# Binding the strand edge of a glutamate ligase domain

An exposed strand offers backbone hydrogen bonds, but water already satisfies them, and nearby charged groups are costly to bury. A binder must repay that cost with well-placed polar partners and close nonpolar packing. This is the problem posed by a glutamate ligase domain-containing protein from Micrococcaceae, here paired with a 63-residue minibinder.

Target sequence: YGVDPKAVRRGIQAYVPGNHRIQPVARENGVLWVNDSKATNPHAAAASLGTFNNVIWIAGGLSKGVSYDDLVRDHAARLKAVVLIGTDTAPLADALKRHAPDVPVILPPAGDTENMQTAATGGAIAGGSPVSGETVMVRAVASAAQLAASGDTVLMAPAAASMDQFSSYAHRGDAFIEAVRELVEGQAKTGEE

Starting binder: GKLREELEDFLKTVTDKQAKAVARFALALLERGGKGNYKIYFFSPSSKSLKKAVELFEKFINN

The two are predicted to dock like this:
Amino acid sequence: YGVDPKAVRRGIQAYVPGNHRIQPVARENGVLWVNDSKATNPHAAAASLGTFNNVIWIAGGLSKGVSYDDLVRDHAARLKAVVLIGTDTAPLADALKRHAPDVPVILPPAGDTENMQTAATGGAIAGGSPVSGETVMVRAVASAAQLAASGDTVLMAPAAASMDQFSSYAHRGDAFIEAVRELVEGQAKTGEE
Amino acid sequence: GKLREELEDFLKTVTDKQAKAVARFALALLERGGKGNYKIYFFSPSSKSLKKAVELFEKFINN
């Protein structure tokens, strides 16, 4: 079985495991993309949230009864927007409502969800039919890209376990990396600012 | 057309970062020719500029 050496190198290069801990993934159009999928609880996420300014935060998952009040209160001033993932968004959304009420919170489509909505006080819920973790992350990354401007950091620091939508935190991190890579390649082709 | 101009004009002078994000999001979706199935929540907008950005976004999603 003769394999083209270039094809083997391409496969190896396409699969480079990240450490998923405050891992820079890309810098494009002045936006820094950071993978912190290993942040499976609020304490772990605090380190990465404290590192960056003007943060578009991708967060959520299995909260396992933890409180997000301290995390959100302590970092509210850094938040530009939040993109929620996870099947139960209420614990983090409620903390955002209490401690960062000016920060817009976006739920990307999780399936056959309807048009965009706004709410003054409603809970945020991932809706629609189940989709793959890869699709969840592609949609979250697309939402974050549309919010981001030069000088911003898109930080995927879920502060939650991954098993509701992913097989592991490594799978979640890999999905983020791939979604960012595809997005950045698309932006480079269109000549985006 | 008219909503695009309102968003662009708003973006010329806005300094509030959350308001900027909301308006840019609306403009980006408008440029893609579709709203998609996004949900966005505004819990308690406090500044005049953020309230204006939310108003413009709501015009976009209700249009």
């Amino acid at each position: 079985y003769g394999v083209d050496p270039k094809a083997v190198r391409r496969g190896i290069q396409a699969y480079v495991p990240g450490n998923h801990r405050i891992q820079p993934v890309a810098r494009e159009n002045g936006v820094l993309w950071v993978n912190d999928s290993k942040a499976t609880n609020p304490h772990a996420a605090a380190a990465s949230l404290g590192t960056f300014n003007n943060v578009i935060w991708i967060a959520g998952g299995l909260s396992k009864g933890v409180s997000y009040d301290d995390l959100v209160r302590d970092h509210a001033a850094r938040l530009k927007a939040v993109v929620l993932i996870g099947t139960d968004t209420a614990p983090l959304a409620d903390a955002l409502k209490r401690h960062a009420p000016d920060v817009p919170v976006i739920l990307p489509p999780a399936g056959d969800t309807e048009n965009m909505q706004t709410a003054a006080t409603g809970g945020a819920i991932a809706g629609g039919s189940p989709v793959s973790g890869e699709t969840v992350m592609v949609r979250a990354v697309a939402s974050a890209a549309q919010l981001a401007a030069s000088g911003d950091t898109v930080l995927m620091a879920p502060a939650a376990a991954s098993m509701d939508q992913f097989s592991s935190y490594a799978h979640r991190g890999d999905a983020f990396i791939e979604a960012v890579r595809e997005l950045v390649e698309g932006q480079a082709k269109t000549g985006e600012e | 057309g008219k909503l695009r101009e309102e968003l662009e004009d708003f973006l010329k002078t806005v300094t509030d970062k959350q308001a900027k994000a909301v308006a840019r999001f609306a403009l980006a979706l408008l440029e893609r020719g579709g709203k998609g199935n996004y949900k966005i929540y505004f819990f308690s907008p406090s500044s005049k500029s953020l309230k204006k950005a939310v108003e413009l976004f709501e015009k976009f999603i209700n249009n």

All structures and binding effects here are computed, with no experimental measurements behind them. Each mutant is compared with the reference, the best design so far, which begins as the starting binder. Substitutions are always in the binder, and every residue cited with a number of 54 or higher is the target's.

## Helix 2 and the neighbouring strand

If we make Gln18Asn, do we lose affinity? In binder helix 2, Gln18 hydrogen-bonds to the backbone of target Leu79 and rests against Pro104.

Prediction: No, computed affinity rises, and this mutant becomes the reference. Asn18 bonds to the backbones of both Leu79 and Lys80 and contacts Asp102, Val103 and Pro104, although binder Lys17 loses its bond to Asn54. The shorter amide seems to fit better between these target loops.

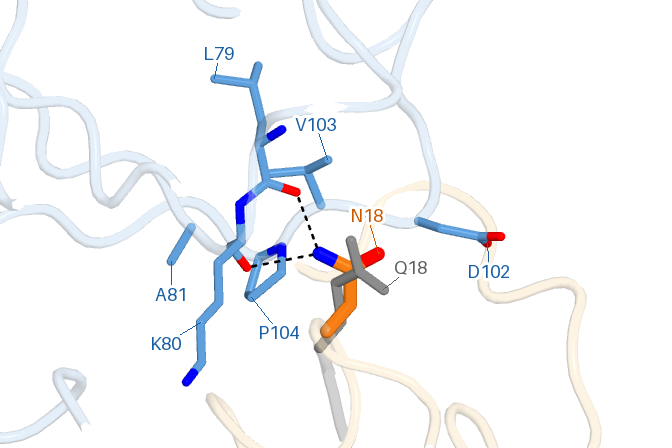
Gln18Asn, with the old side chain gray, the new one orange, and target residues including Leu79, Lys80 and Pro104 blue. Only one of the repeated predictions is pictured each time, with dashes for its possible hydrogen bonds; only those that persist from model to model count as bonds in the text.

What do Val22Ile, Arg24Val, Phe25Trp and Tyr38Lys together do to complex formation? Val22 touches target Pro104, Arg24 bonds to the Ala148 backbone and meets Ala149, and Phe25 covers Ile106, Gln146 and Leu147. Loop residue Tyr38 lies against Pro109.

Prediction: Complex formation is strongly disfavoured, and the reference stands. No reliable pose emerges. Larger side chains may crowd the helix face, but no single substitution can be blamed.

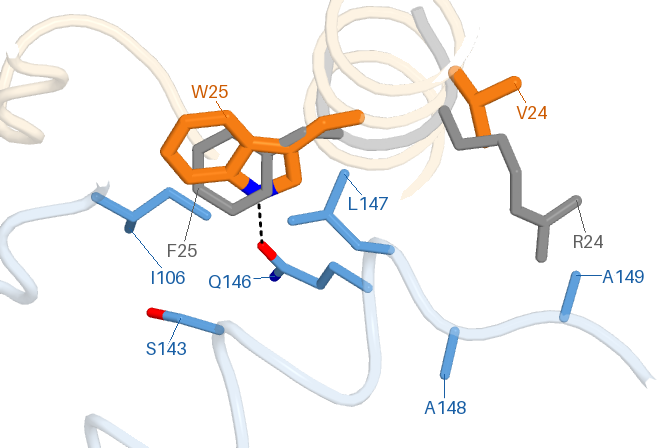
Phe25Trp and Arg24Val beside target Ile106, Gln146, Leu147 and Ala149.

Is the Ile40Val, Phe43Ile mutant predicted to bind more tightly or more loosely than the reference? Strand residue Ile40 meets target Ile106, while loop residue Phe43 nestles among Ala93, Leu96, Lys97, Pro101 and Val105.

Prediction: More loosely, so neither substitution is kept. The modelled placement is uncertain. Both side chains shrink, which could leave nonpolar surface poorly covered.

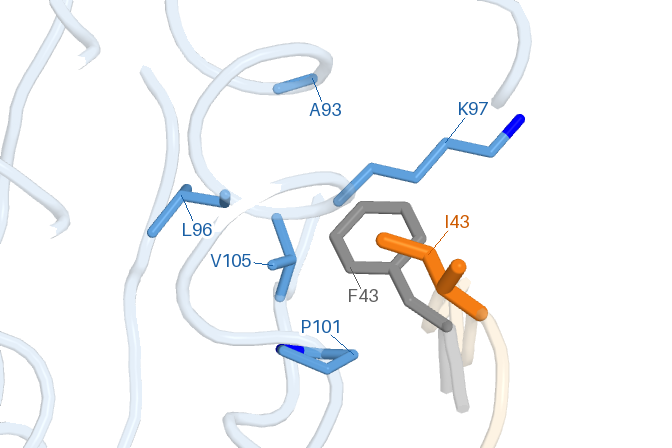
Phe43Ile among target Ala93, Leu96, Lys97, Pro101 and Val105.

How do Phe25Trp, Ala28Met, Lys39Glu and Pro45Lys change predicted affinity? Phe25 covers target Ile106, Gln146 and Leu147, and Ala28 also meets Gln146. Lys39 lies against Leu107 and pairs with its backbone, while Pro45 grazes Pro101 and Asp102.

Prediction: They probably lower it sharply and are discarded. No dependable complex is found. Phe25Trp recurs in a large loss, making its bulk a suspect, though it is never tested alone.

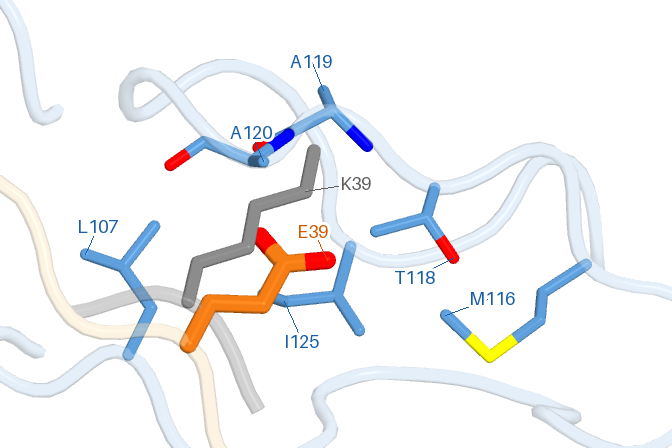
Lys39Glu with target Leu107, Met116 and Ile125.

If we make Leu29Tyr, Asn37Val, Lys39Val and Ser46Arg, do we lose affinity? Leu29 brushes target Gln146, and Asn37 brushes Pro109 and Asp112. Lys39 pairs with Leu107, and Ser46 bonds to Asp102 through both backbone and side chain.

Prediction: No, modelled affinity is roughly kept, and the reference stays. Tyr29 has no stable contact, and Val37 skims Pro109 and Glu114. Val39 and Arg46 retain their backbone bonds, with Arg46 trading the side-chain bond for contact with Pro101. Reliance on the backbone may explain the tolerance at these two positions.

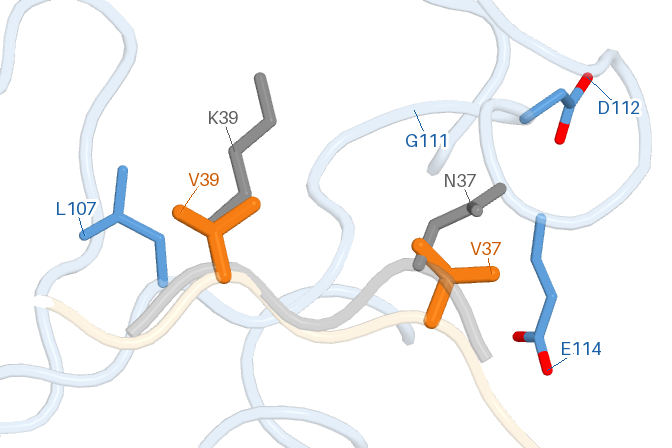
Lys39Val and Asn37Val near target Leu107, Asp112 and Glu114.

Can you predict the effect of Val22His and Ser44Glu on complex formation? Val22 sits against target Pro104, and loop residue Ser44 shares a backbone hydrogen bond with Pro101.

Prediction: Complex formation is disfavoured, and the pair is dropped. The pose is unresolved. Histidine may fit poorly against the proline ring, or glutamate may be repelled by nearby Asp102.

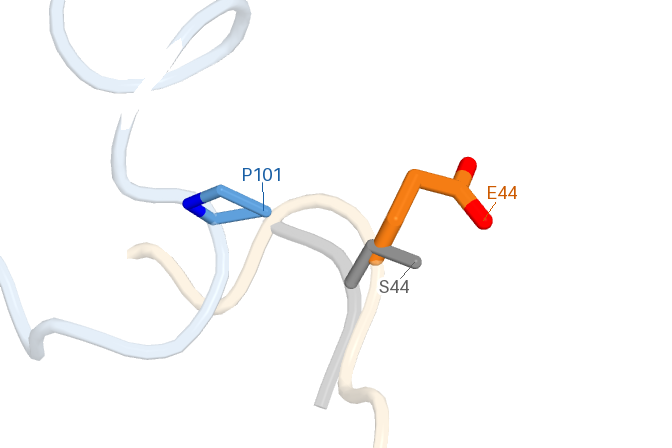
Ser44Glu beside target Pro101.

Would Val22Trp with Tyr38Ala be expected to tighten or loosen binding? Val22 and Tyr38 each lean on a target proline, Pro104 and Pro109 respectively.

Prediction: Binding is expected to be much looser, so the reference holds. With no trustworthy pose, crowding by tryptophan and loss of the tyrosine ring are both plausible causes.

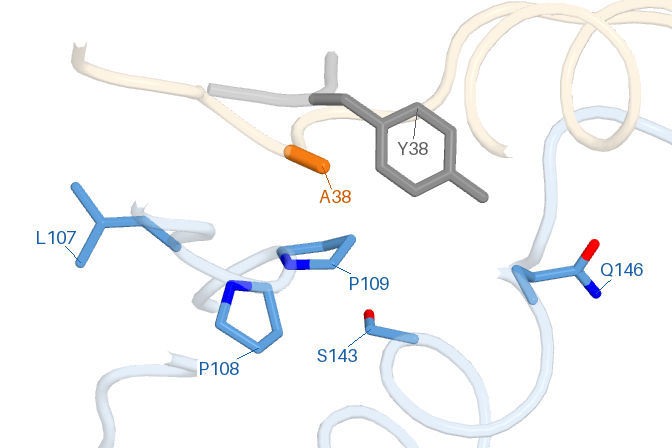
Tyr38Ala near target Leu107, Pro108 and Pro109.

## The paired strand and its flanking loops

How does Lys39Gln change affinity? Lys39 pairs with the backbone of target Leu107 and also rests against that residue.

Prediction: It is expected to raise affinity, and Gln39 joins Asn18 in the reference. The backbone bond persists and no new contact stands out, so the contacts leave this gain unexplained.

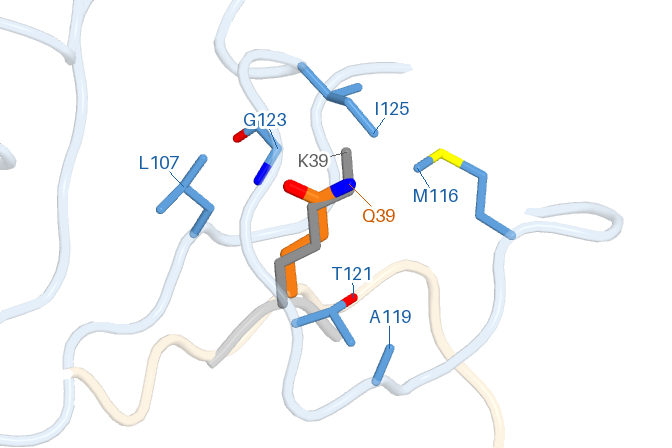
Lys39Gln with target Leu107, Met116 and Ala119.

If we make Asn37Glu and Phe42Asn, do we lose affinity? In this reference, Asn37 touches target Pro109 and bonds to the backbones of Thr113 and Met116. Phe42, just past the strand, contacts Pro104.

Prediction: Yes, computed affinity falls steeply, and both are set aside. The mutant has no convincing pose. Glutamate cannot donate hydrogen bonds as asparagine does, and Asn42 lacks a nonpolar ring, so either could contribute.

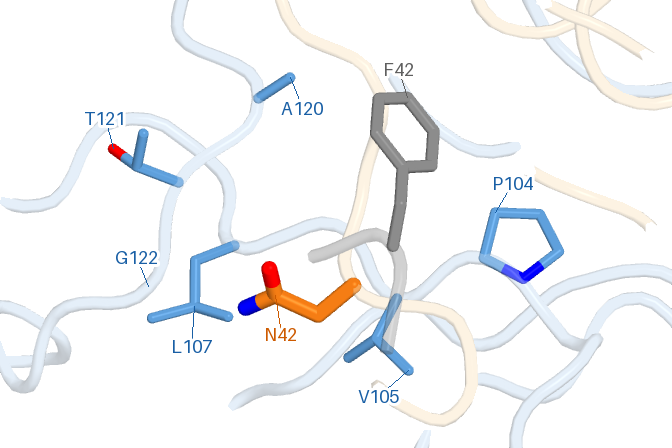
Phe42Asn, laid onto the earlier design's pose, near target Pro104, Val105 and Leu107.

What outcome do you expect from Gly34Glu for complex formation? Gly34 lies in the loop after helix 2 and has no lasting contact with the target.

Prediction: Complex formation is strongly disfavoured, so glycine stays. Glu34 only grazes target Gln146, and the binder shifts position. Glycine can adopt backbone angles that strain other residues, and this loop may need them to align helix and strand.

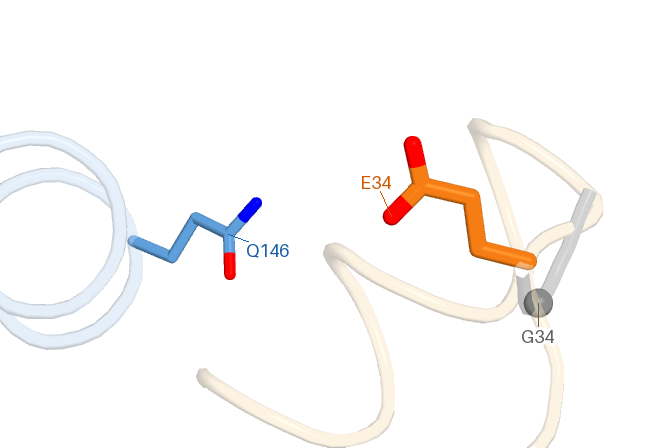
Gly34Glu beside target Gln146.

Is a mutant with Ala28Ser, Tyr41Ile, Ser46Thr and Leu50Tyr expected to bind more tightly or more loosely? Ala28 meets target Gln146, while Tyr41 pairs with the Val105 backbone and touches Leu107. Ser46 bonds to Asp102, which Leu50 contacts from helix 3.

Prediction: More tightly in the model, and all four enter the reference. Ser28 and Thr46 preserve the earlier contacts, Ile41 adds packing against Val105, and Tyr50 also reaches Pro104. Elsewhere, binder Lys17 gains contact with Asn54 and the Ser47 backbone bonds to Asp102, while Phe42 eases off Pro104 and Ser44 loses its bond to Pro101. A strand-favouring isoleucine and a broader ring at position 50 may both help, but their effects cannot be separated.

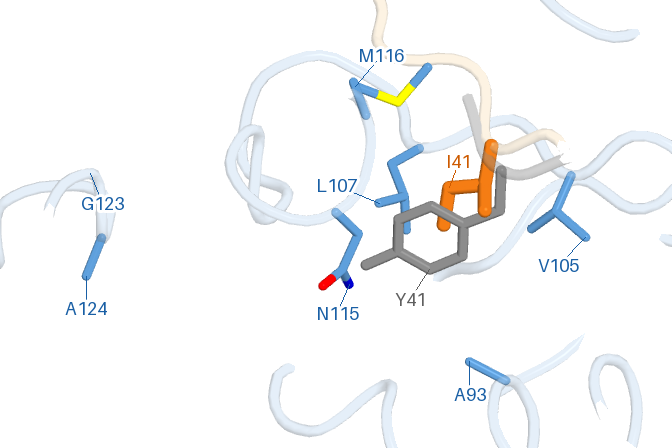
Tyr41Ile with target Ala93, Val105 and Leu107.

How do Arg24Lys, Phe25Tyr, Gln39Lys and Ile41Val change modelled affinity? Arg24 touches target Ala149 and lies near the like charge of Lys80. Phe25 covers Ile106, Gln146 and Leu147. Along the paired strand, Gln39 contacts Leu107 and Met116, and Ile41 contacts Val105 and Leu107.

Prediction: They probably leave it about unchanged, and the reference is retained. Lys24 meets Ala148 and Ala149, and Tyr25 covers the same patch as before. Both strand positions lose some packing but keep their backbone bonds. These mostly conservative substitutions seem tolerated, though opposing effects could cancel.

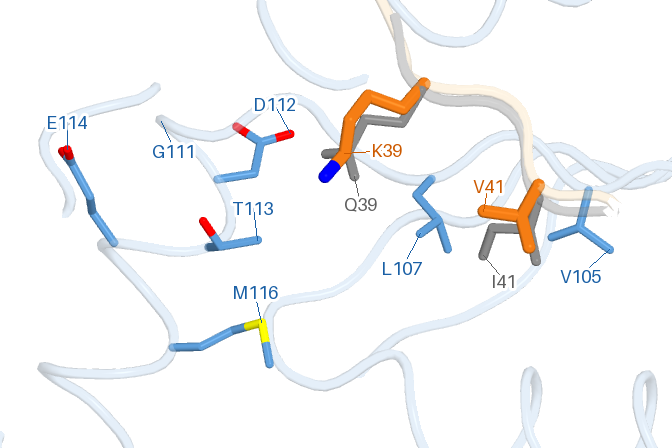
Gln39Lys and Ile41Val near target Val105, Leu107 and Met116.

If we make Gln39Arg, Ile41Gln, Ser44Leu and Tyr50Ile, do we lose affinity? Gln39 and Ile41 pair with and lie against the target strand at Leu107 and Val105. Ser44 skims Pro101 and Asp102, and Tyr50 covers Asp102 and Pro104.

Prediction: Yes, modelled affinity drops greatly, and none is adopted. Strand pairing survives, Leu44 remains peripheral, and binder Arg39 and Arg24 gain bonds to the backbones of Pro108 and Ala148. However, Gln41 loses the nonpolar packing, Ile50 misses Pro104, and Ser47 releases Asp102. The added hydrogen bonds apparently cannot offset those losses.

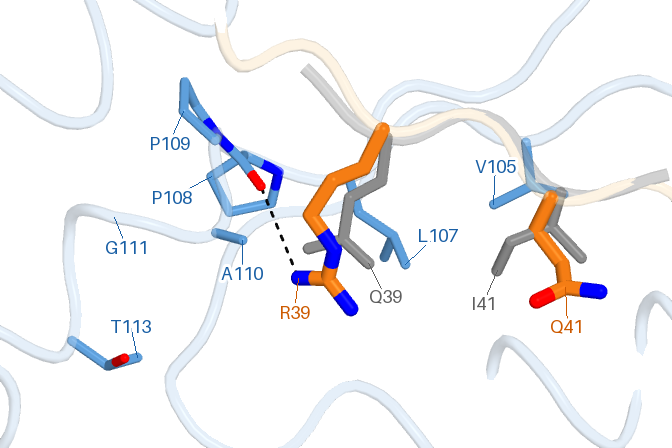
Gln39Arg and Ile41Gln along target Val105, Leu107 and Pro108.

Can you predict how Phe42Asn alone affects complex formation? Phe42 now makes only glancing contact with target Pro104.

Prediction: Complex formation is strongly disfavoured, and phenylalanine remains. Asn42 has no persistent target contact, binder Lys17 leaves Asn54, and Tyr38 gains contact with Pro108. Such modest changes hardly explain the loss, so the ring may support the binder's own fold. This substitution could also account for the earlier loss alongside Asn37Glu.

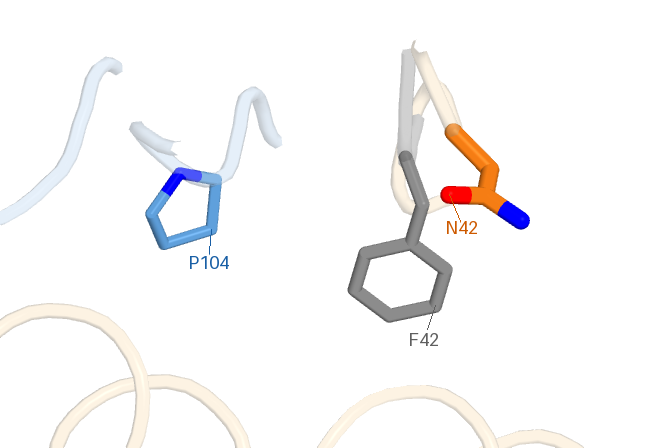
Phe42Asn beside target Pro104.

Is predicted binding tighter or looser with Arg32Met and Phe43Arg? Arg32, in helix 2, brushes target Gln146, while Phe43 sits among Leu96, Lys97, Pro101 and Val105.

Prediction: Far looser by computation, so the reference is unchanged. No clear pose forms. A positive charge would plausibly suit neither this largely nonpolar patch nor Lys97, although Arg32Met may contribute.

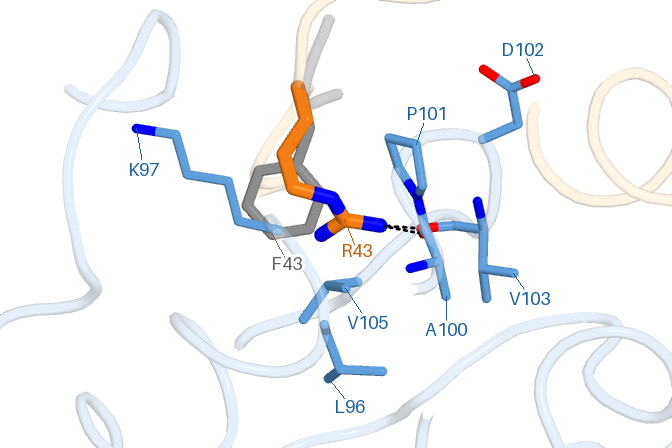
Phe43Arg among target Leu96, Lys97, Pro101 and Val105.

How do Tyr38Asn, Ile40Trp, Phe43Asp and Pro45His change computed affinity? Tyr38 lightly touches target Leu107 and Pro109, and Ile40 meets Ile106. Phe43 occupies the patch around Leu96, and Pro45 grazes Pro101 and Asp102.

Prediction: They probably lower it severely and are not retained. The binder cannot be placed reliably. Burying aspartate or forcing tryptophan into the strand interface could each be costly.

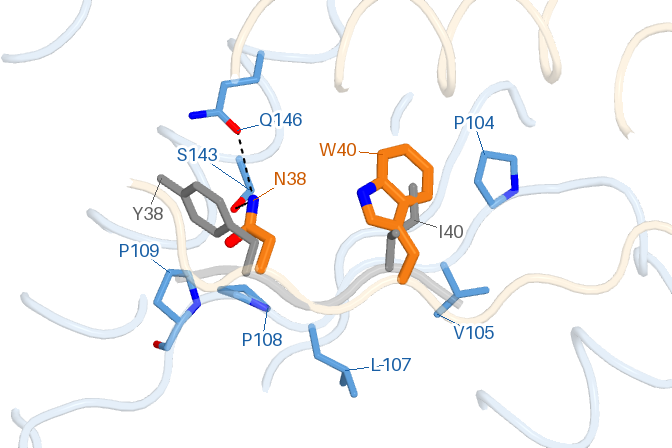
Tyr38Asn and Ile40Trp near target Pro104, Leu107, Pro109 and Gln146.

## The helices and the rim of the interface

If we make Leu3Ile and Lys20Glu, do we lose affinity? Neither Leu3 in helix 1 nor Lys20 in helix 2 touches the target consistently.

Prediction: No, computed affinity improves, and both are carried forward. Ile3 still makes no regular contact, whereas Glu20 forms a salt bridge with target Lys80. That charge pairing is the likelier explanation, though neither substitution is tested alone.

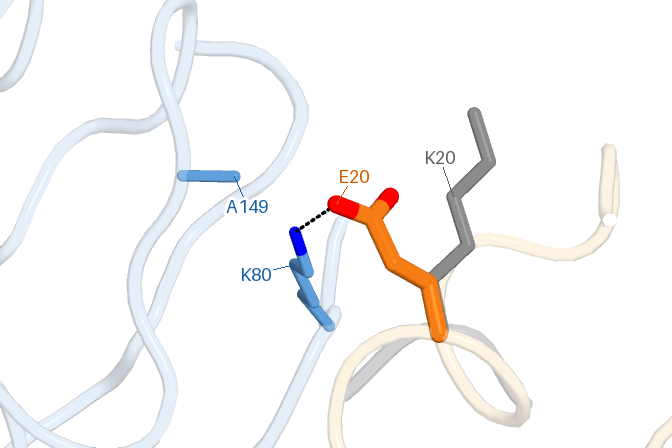
Lys20Glu with target Lys80 and Ala149.

## The interface as a whole

The best design carries Leu3Ile, Gln18Asn, Lys20Glu, Ala28Ser, Lys39Gln, Tyr41Ile, Ser46Thr and Leu50Tyr. It is predicted to bind far better than the starting binder, through a confidently modelled interface.

Final binder: GKIREELEDFLKTVTDKNAEAVARFALSLLERGGKGNYQIIFFSPTSKSYKKAVELFEKFINN

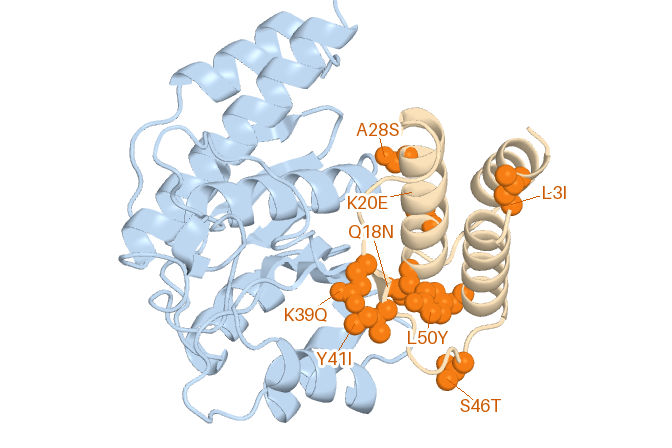
The whole final complex, with the target pale blue, the binder pale orange, and side chains that differ from the start as orange spheres.

The predictions favour a binder strand whose positions 39 and 41 pair with the backbones of target Leu107 and Val105. Position 39 accepts several side chains, with glutamine preferred over lysine in a direct comparison. Branched nonpolar residues suit positions 40 and 41, with isoleucine at both in the best design. Beyond the strand, Phe43 fills the patch around target Leu96, Thr46 and Ser47 hydrogen-bond to Asp102, and Tyr50 covers Asp102 and Pro104.

On helix 2, the predictions favour a short amide at position 18 for the target's loop backbone, a compact valine at 22 against Pro104, and phenylalanine or tyrosine at 25 over Ile106 and Leu147. At the rim, Lys17 bonds to the Ala77 backbone, an acid at 20 complements Lys80, and a small Ser28 bonds to Gln146.

The clearest things to avoid are Gly34Glu and Phe42Asn, each predicted to be very damaging alone despite little direct contact. Evidence from combined substitutions also argues against larger residues at 22, tryptophan at 25 or 40, glutamine at 41, and a smaller or charged replacement for Phe43.